The starting design is a nanobody modelled against the DUF2442 domain-containing protein of Lentzea albidocapillata, its loops resting mainly on a helical stretch of the target. All structures and binding effects here are computed estimates that only experiment could confirm.

Target sequence: MTSAQETTNQPQQRRRIECKDALGRARTLEVFLNDEGRLCLSVPVGGSAQLDWFDVDVLSAYVDVLRRQMPGTGAW

Starting nanobody: QVQLVESGGGLVRTGGSLRLSCAASGSNSRIGMAKWYRQAPGLQREWIATIIREDDIIYASSVEGRFTGSRENEETVYLYLNNLEPEDTAVYYCEVSIRALRRRYWGQGTQVTVSS

Modelled complex:
């Protein structure tokens, strides 16, 4: 038995948002916490991620979740 | 143009389970993202879950592990309520975003009552 089901069913570790790049092509913006506890945005090639109103709502939901997982401190 | 109907509420005993559903109908009624809220009398509405995609569901800490969201299809989402406690008593609402219509819609709510 091949492991194809294992690779196709692996849990998603990064949260993904559909977007457009600067040329209007469909791309993905990824949001995650790195090993240092910093929130990271992996943007499309070219450095632009254009989001419509719906995708902004999705981004907001992801940021809210990840912010709760960031190392907490009162040092602002 | 879109009608949103919640159902599945009712009276259950402590430890019981219910399945709430939220179904959109009408033209261009594909649900993009759904949120579940609840509101007990005299309290503020509490966010409990956001269903972004079938494999991407976010829960409030107060219900994590007991409640499970899911999507049946593009027009229906569910919230499974397990191990219910009296403090879960509330009217449960869904809010859906419909991307094609650029609008958010609320249901009228479904009552969940958990007895001792």
């Amino acid at each position: 038995m091949t492991s194809a089901q294992e690779t196709t069913n692996q849990p998603q570790q990064r949260r993904r948002i559909e977007c457009k790049d600067a040329l209007g092509r469909a791309r993905t913006l990824e949001v995650f916490l790195n090993d240092e506890g910093r929130l990271c945005l992996s943007v499309p090639v070219g450095g632009s991620a254009q989001l419509d109103w719906f995708d902004v709502d999705v981004l907001s939901a992801y940021v809210d979740v990840l912010r709760r997982q960031m190392p907490g401190t009162g040092a602002w | 143009q879109v009608q949103l109907v919640e159902s599945g509420g009712g009276l259950v005993r402590t430890g019981g389970s219910l399945r709430l559903s939220c179904a959109a109908s009408g033209s261009n009624s594909r649900i993009g993202m759904a949120k579940w809220y609840r509101q007990a009398p005299g309290l503020q509405r509490e966010w409990i879950a956001t269903i972004i995609r079938e494999d991407d569901i976010i829960y409030a800490s107060s219900v994590e592990g007991r409640f499970t969201g899911s999507r049946e299809n593009e027009e229906t989402v569910y919230l499974y309520l397990n191990n219910l406690e009296p403090e879960d008593t509330a009217v449960y609402y869904c809010e859906v975003s419909i991307r094609a219509l650029r609008r958010r819609y609320w249901g009228q709510g479904t009552q969940v009552t958990v007895s001792s």

Numbering is sequential along each chain, with no antibody scheme. The binder's CDR3, along with M33 of CDR1, sits at one end of the helix, where target W53 and F54 lie among the acidic D52, D55 and D57. CDR2 covers target V58, A61, Y62 and V65 farther along and reaches R15 and R16 on a strand.

## Trial 1: K35→R

Binder K35, in CDR1, has no steady target contact. Swapping it for arginine leaves predicted binding about the same. The arginine forms a salt bridge with target D57, but binder I58 loses target A61, so gains and losses may cancel.

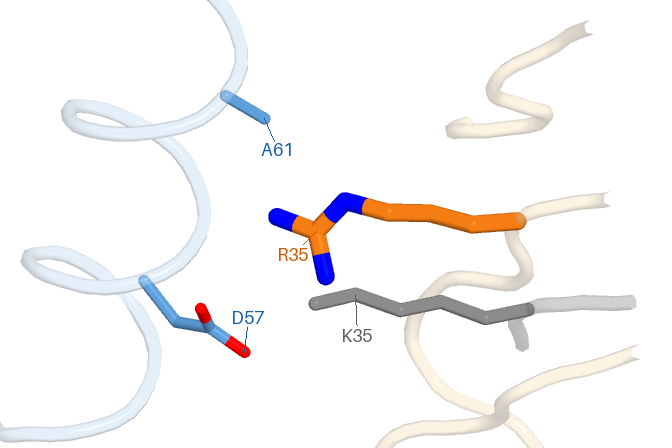
K35→R near target D57 and A61, with the old side chain gray, the new one orange and target residues blue. In every panel, a dashed line is a polar contact in that particular model; the text goes by what most predictions agree on, which may be fewer bonds.

## Trial 2: G32→S

Serine replaces G32, a CDR1 residue that just grazes target F54. Predicted binding hardly moves. The serine rests against F54, probably adding too little surface to matter.

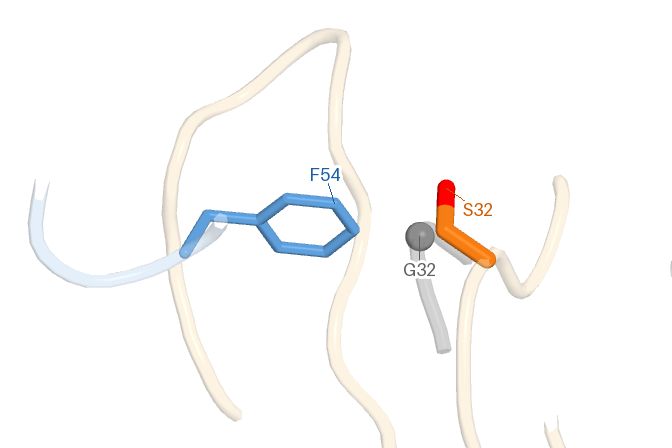
G32→S beside target F54.

## Trial 3: Y59→W

In CDR2, Y59 only brushes target R68. Tryptophan here makes no appreciable difference to computed binding. It lies against target T7 and T8 and makes a backbone hydrogen bond to N9, but contacts with a possibly flexible loop may be worth little.

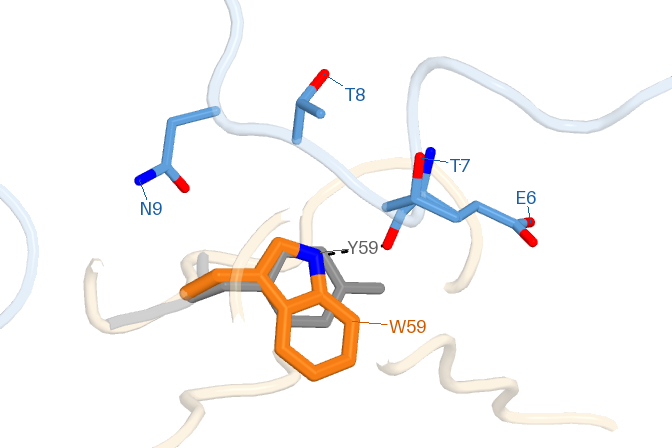
Y59→W with target E6, T7, T8 and N9, the old binder laid onto the new pose.

## Trial 4: R99→K

R99 of CDR3 pairs with target D52 and D55 and leans on F54. With lysine, predicted binding holds steady. The F54 contact survives while both salt bridges go, perhaps offset by a new one between binder R102 and target D52.

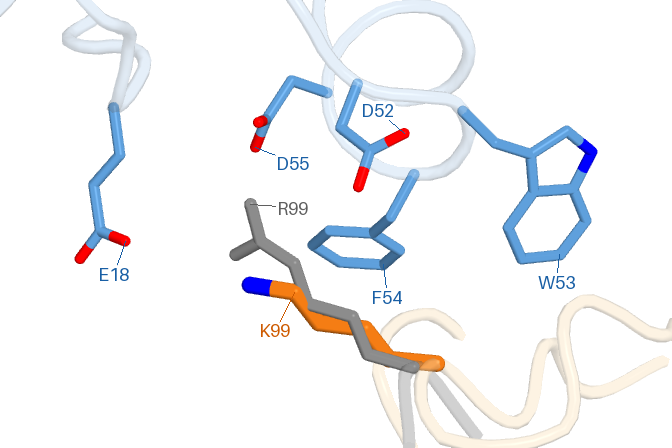
R99→K among target E18, D52, W53, F54 and D55.

## Trial 5: G32→D

Binder G32, at the edge of target F54, now becomes aspartate. The swap is predicted to be neutral for binding. Aspartate meets F54 as serine does, suggesting room for a small side chain, charged or not.

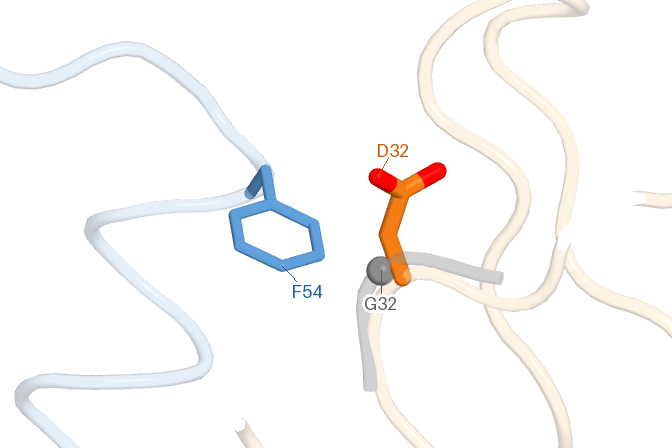
G32→D beside target F54.

## Trial 6: I52→Y

I52 of CDR2 sits against target V58 and Y62. Tyrosine leaves modelled binding essentially unchanged. It keeps both contacts and adds target F54, so isoleucine may already supply the useful packing.

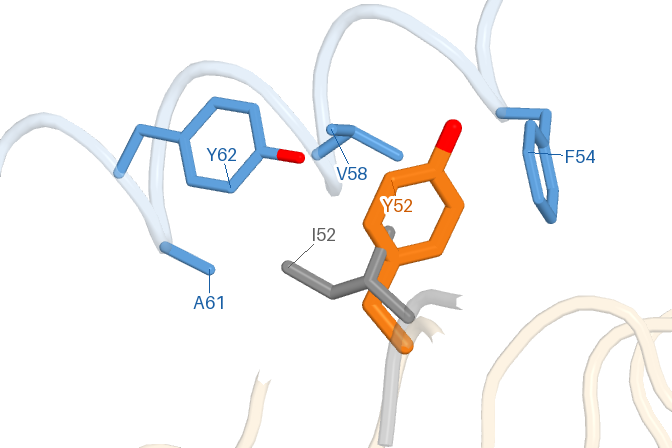
I52→Y with target F54, V58, A61 and Y62.

## Trial 7: R53→D

This swap reverses the charge of binder R53, which hydrogen-bonds to target Y62 and the backbone of R16. Predicted binding stays level. Aspartate loses both bonds and only skims Y62, which suggests that they are dispensable.

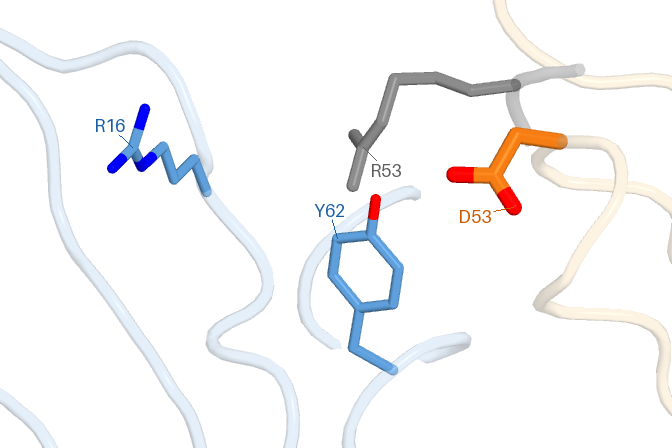
R53→D near target R16 and Y62.

## Trial 8: R102→M

R102 of CDR3 lies against target W53, and methionine takes its place. Little changes in computed binding. Methionine also rests on W53, a contact that apparently needs no positive charge.

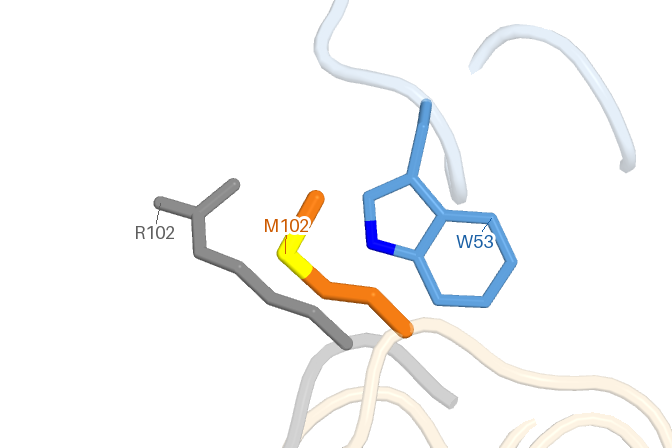
R102→M beside target W53.

## Trial 9: M33→L

Binder M33 touches target F54 and D57. Leucine is predicted neither to boost nor to diminish binding. It keeps F54 and exchanges D57 for target V58, seemingly an even trade.

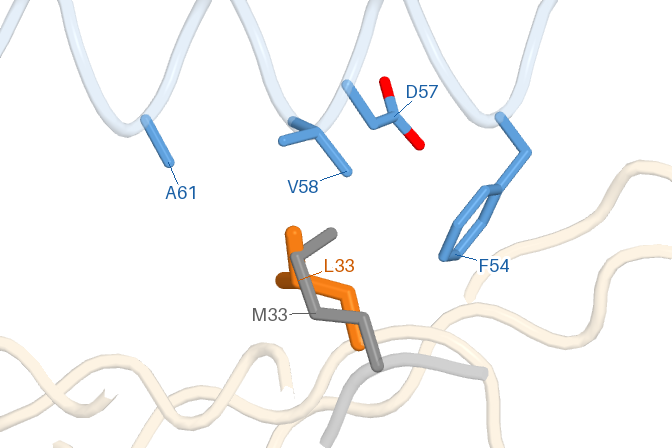
M33→L with target F54, D57, V58 and A61.

## Trial 10: R102→S

Binder R102, on target W53, is shortened to serine. Predicted binding is much as before. Even serine reaches W53, so length appears to matter little here.

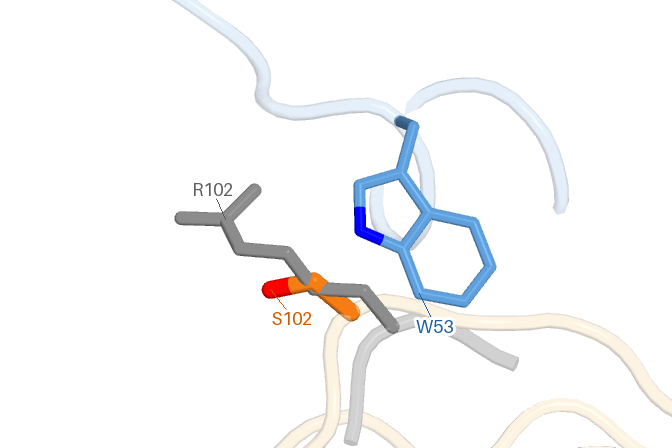
R102→S beside target W53.

## Trial 11: Y59→H

Histidine replaces binder Y59 and its glancing contact with target R68. The effect on modelled binding is negligible. Histidine finds no steady partner, and there was probably little to lose.

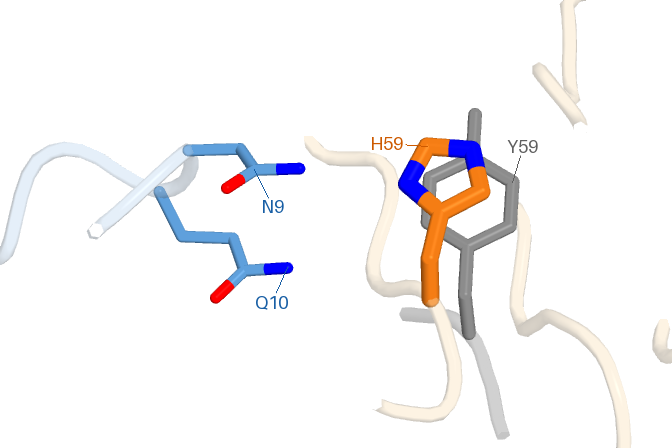
Y59→H near target N9 and Q10.

## Trial 12: R104→S

R104 of CDR3 rests on target W53 and forms a salt bridge with D57. Serine leaves predicted binding about where it is, and the starting design remains the incumbent. The bridge disappears and W53 is scarcely touched, so the arginine's contacts may barely repay the cost of ordering and desolvating it.

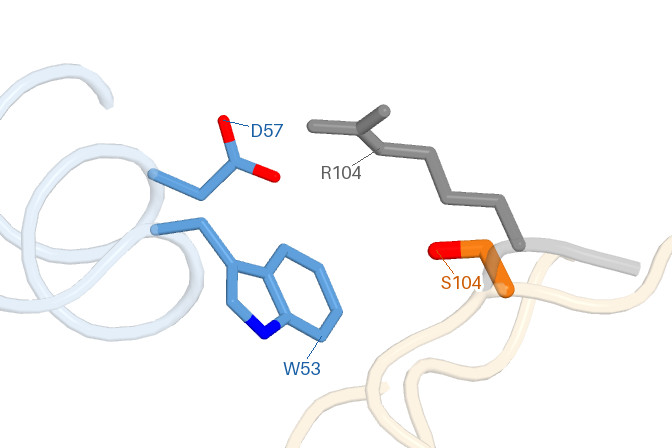
R104→S with target W53 and D57.

## Trial 13: R104→H

The same binder arginine, on target W53 and D57, becomes histidine. This is predicted to boost binding, and the variant becomes the incumbent. Histidine keeps the W53 contact and hydrogen-bonds to D57. Binder S97 also bonds to D57, while binder M33 and W47 gain target A61 and R68, respectively. A compact polar ring may preserve contacts that serine cannot, at less cost than a flexible, charged arginine.

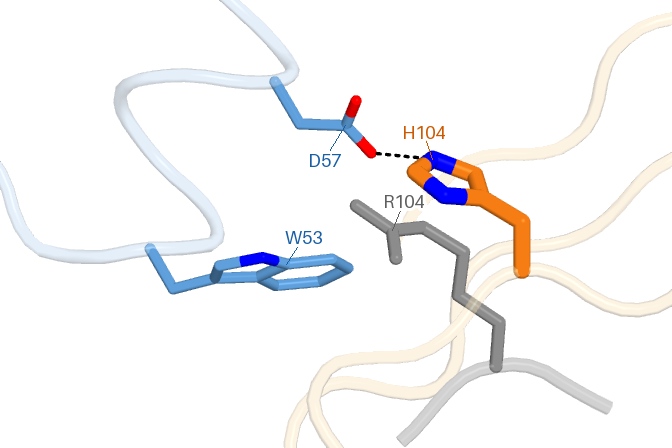
R104→H with target W53 and D57.

## Trial 14: D56→Y

D56 of CDR2 forms a salt bridge with target R15 and both touches and hydrogen-bonds to Y62. Tyrosine is predicted to diminish binding, so the incumbent keeps aspartate. The variant cannot be placed reliably on the target, leaving its contacts unknown. Lost charge pairing and added bulk are both plausible causes.

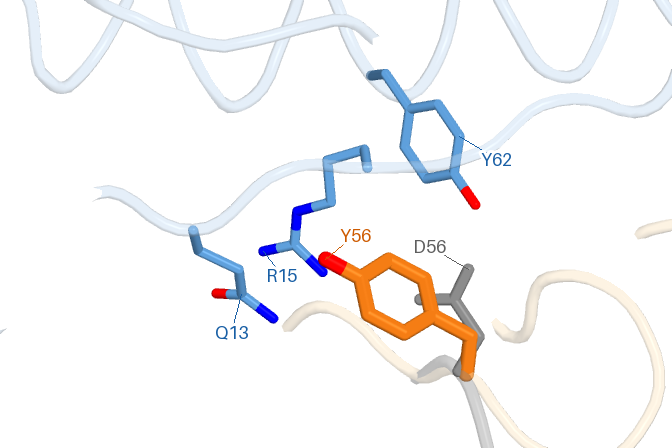
D56→Y laid onto the earlier design's pose, with target Q13, R15 and Y62.

## Trial 15: I58→F

In the incumbent, I58 of CDR2 lies against target R15, Y62 and V65. Phenylalanine brings a predicted boost in binding and is carried forward alongside H104. It keeps all three contacts and adds target N9, to which binder Y59 now makes a backbone hydrogen bond. The broader ring probably fills the space between helix, strand and loop more fully, although some packing on target F54 and V58 is lost elsewhere.

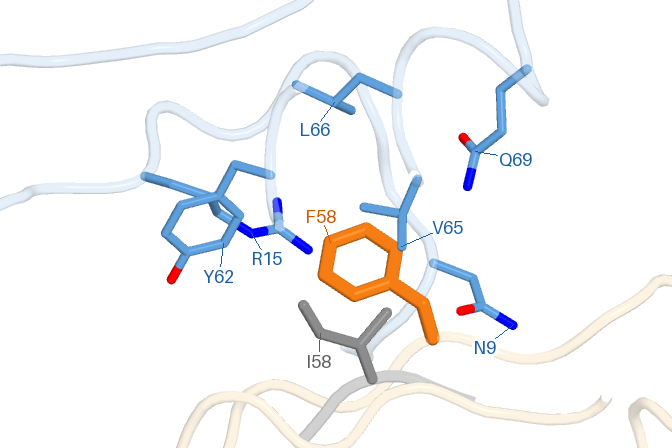
I58→F among target N9, R15, Y62, V65, L66 and Q69.

## Trial 16: R53→H

Binder R53, bonded to target Y62 and the R16 backbone, becomes histidine. Computed binding is comparable to the incumbent's, and arginine stays. Like aspartate, histidine only grazes Y62, again implying that those bonds contribute little.

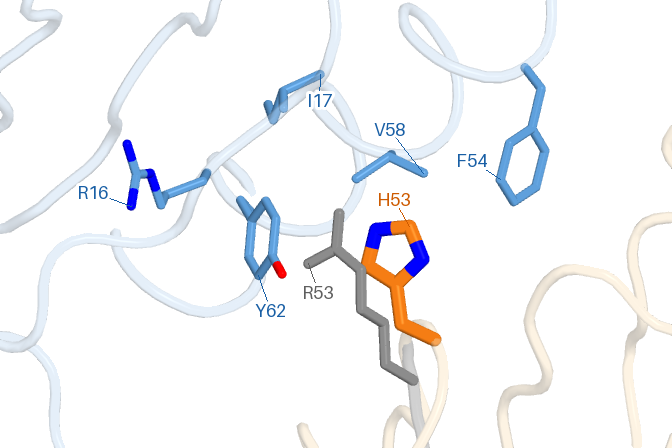
R53→H with target R16, I17, F54, V58 and Y62.

## Trial 17: G32→S

Binder G32 still just brushes target F54, and serine is tried in this newer background. No real shift in binding is predicted, so glycine remains. Serine again settles against F54, apparently a peripheral contact.

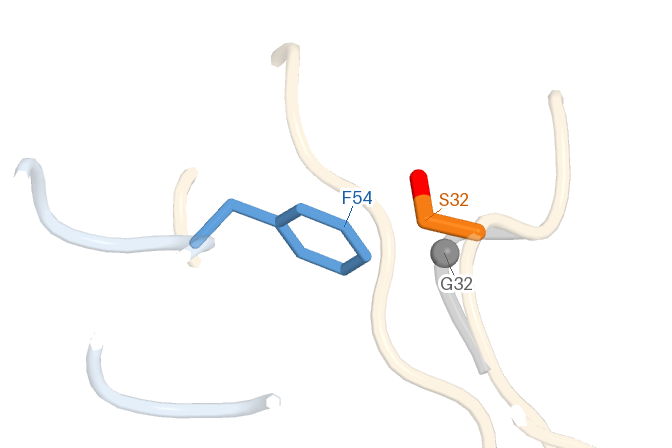
G32→S next to target F54.

## Trial 18: D55→E

The binder's own D55, in CDR2, makes faint contact with target T8. Glutamate leaves predicted binding roughly level and is not kept. It has no steady partner, and binder F58 and Y59 both lose target N9, hinting that phenylalanine's advantage does not depend on that loop.

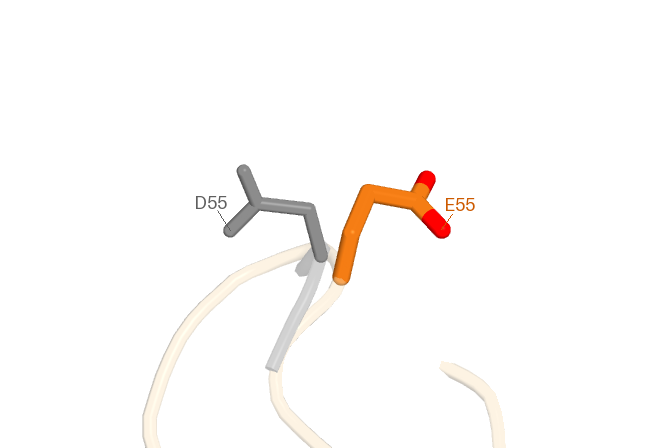
D55→E, with no target residue close enough to draw.

## Trial 19: M33→H

Binder M33 now sits against target D57 and A61. Histidine is predicted to boost binding and joins the incumbent. It retains A61 and hydrogen-bonds to D57, while binder K35 gains a salt bridge with target D64. A polar partner for D57 may be what methionine and leucine cannot offer, though leucine was tried in an earlier background.

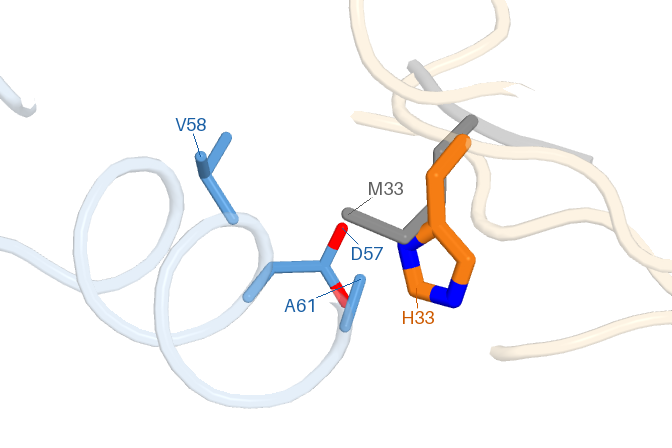
M33→H with target D57, V58 and A61.

## The resulting design

The best design overall carries M33→H/I58→F/R104→H. It is predicted to bind far better than the start, with moderate confidence in the modelled interface.

Final nanobody: QVQLVESGGGLVRTGGSLRLSCAASGSNSRIGHAKWYRQAPGLQREWIATIIREDDIFYASSVEGRFTGSRENEETVYLYLNNLEPEDTAVYYCEVSIRALRRHYWGQGTQVTVSS

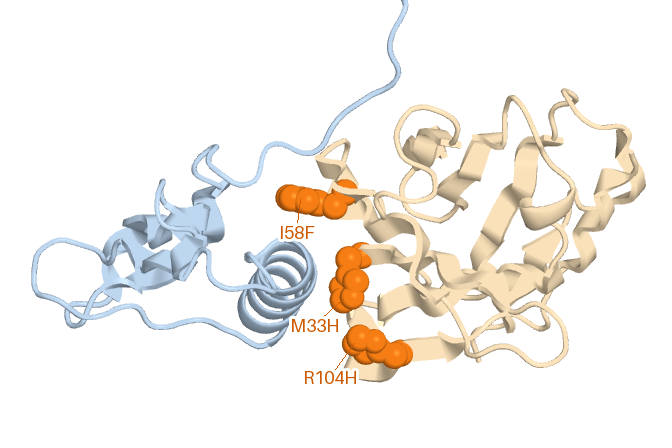
The whole final complex, target pale blue and binder pale orange, with side chains that differ from the start as orange spheres.

## What this target wants

Near target D57, the predictions favor compact, hydrogen-bonding rings: histidine at binder positions 33 and 104, with S97 alongside. H104 no longer makes a steady contact in the final model, so its lasting role is uncertain. Around target R15, Y62 and V65, they favor phenylalanine at binder position 58 and aspartate at 56. Tyrosine at 56 is the swap to avoid, as the only one predicted to diminish binding.

Binder positions 32, 35, 52, 53, 55, 59, 99 and 102 tolerate the swaps tried without predicted gain, even when salt bridges come and go. Extra contacts alone are therefore a poor guide. The predictions favor a polar fit at the acidic end of the helix, aromatic packing farther along, and a small acidic residue facing target R15.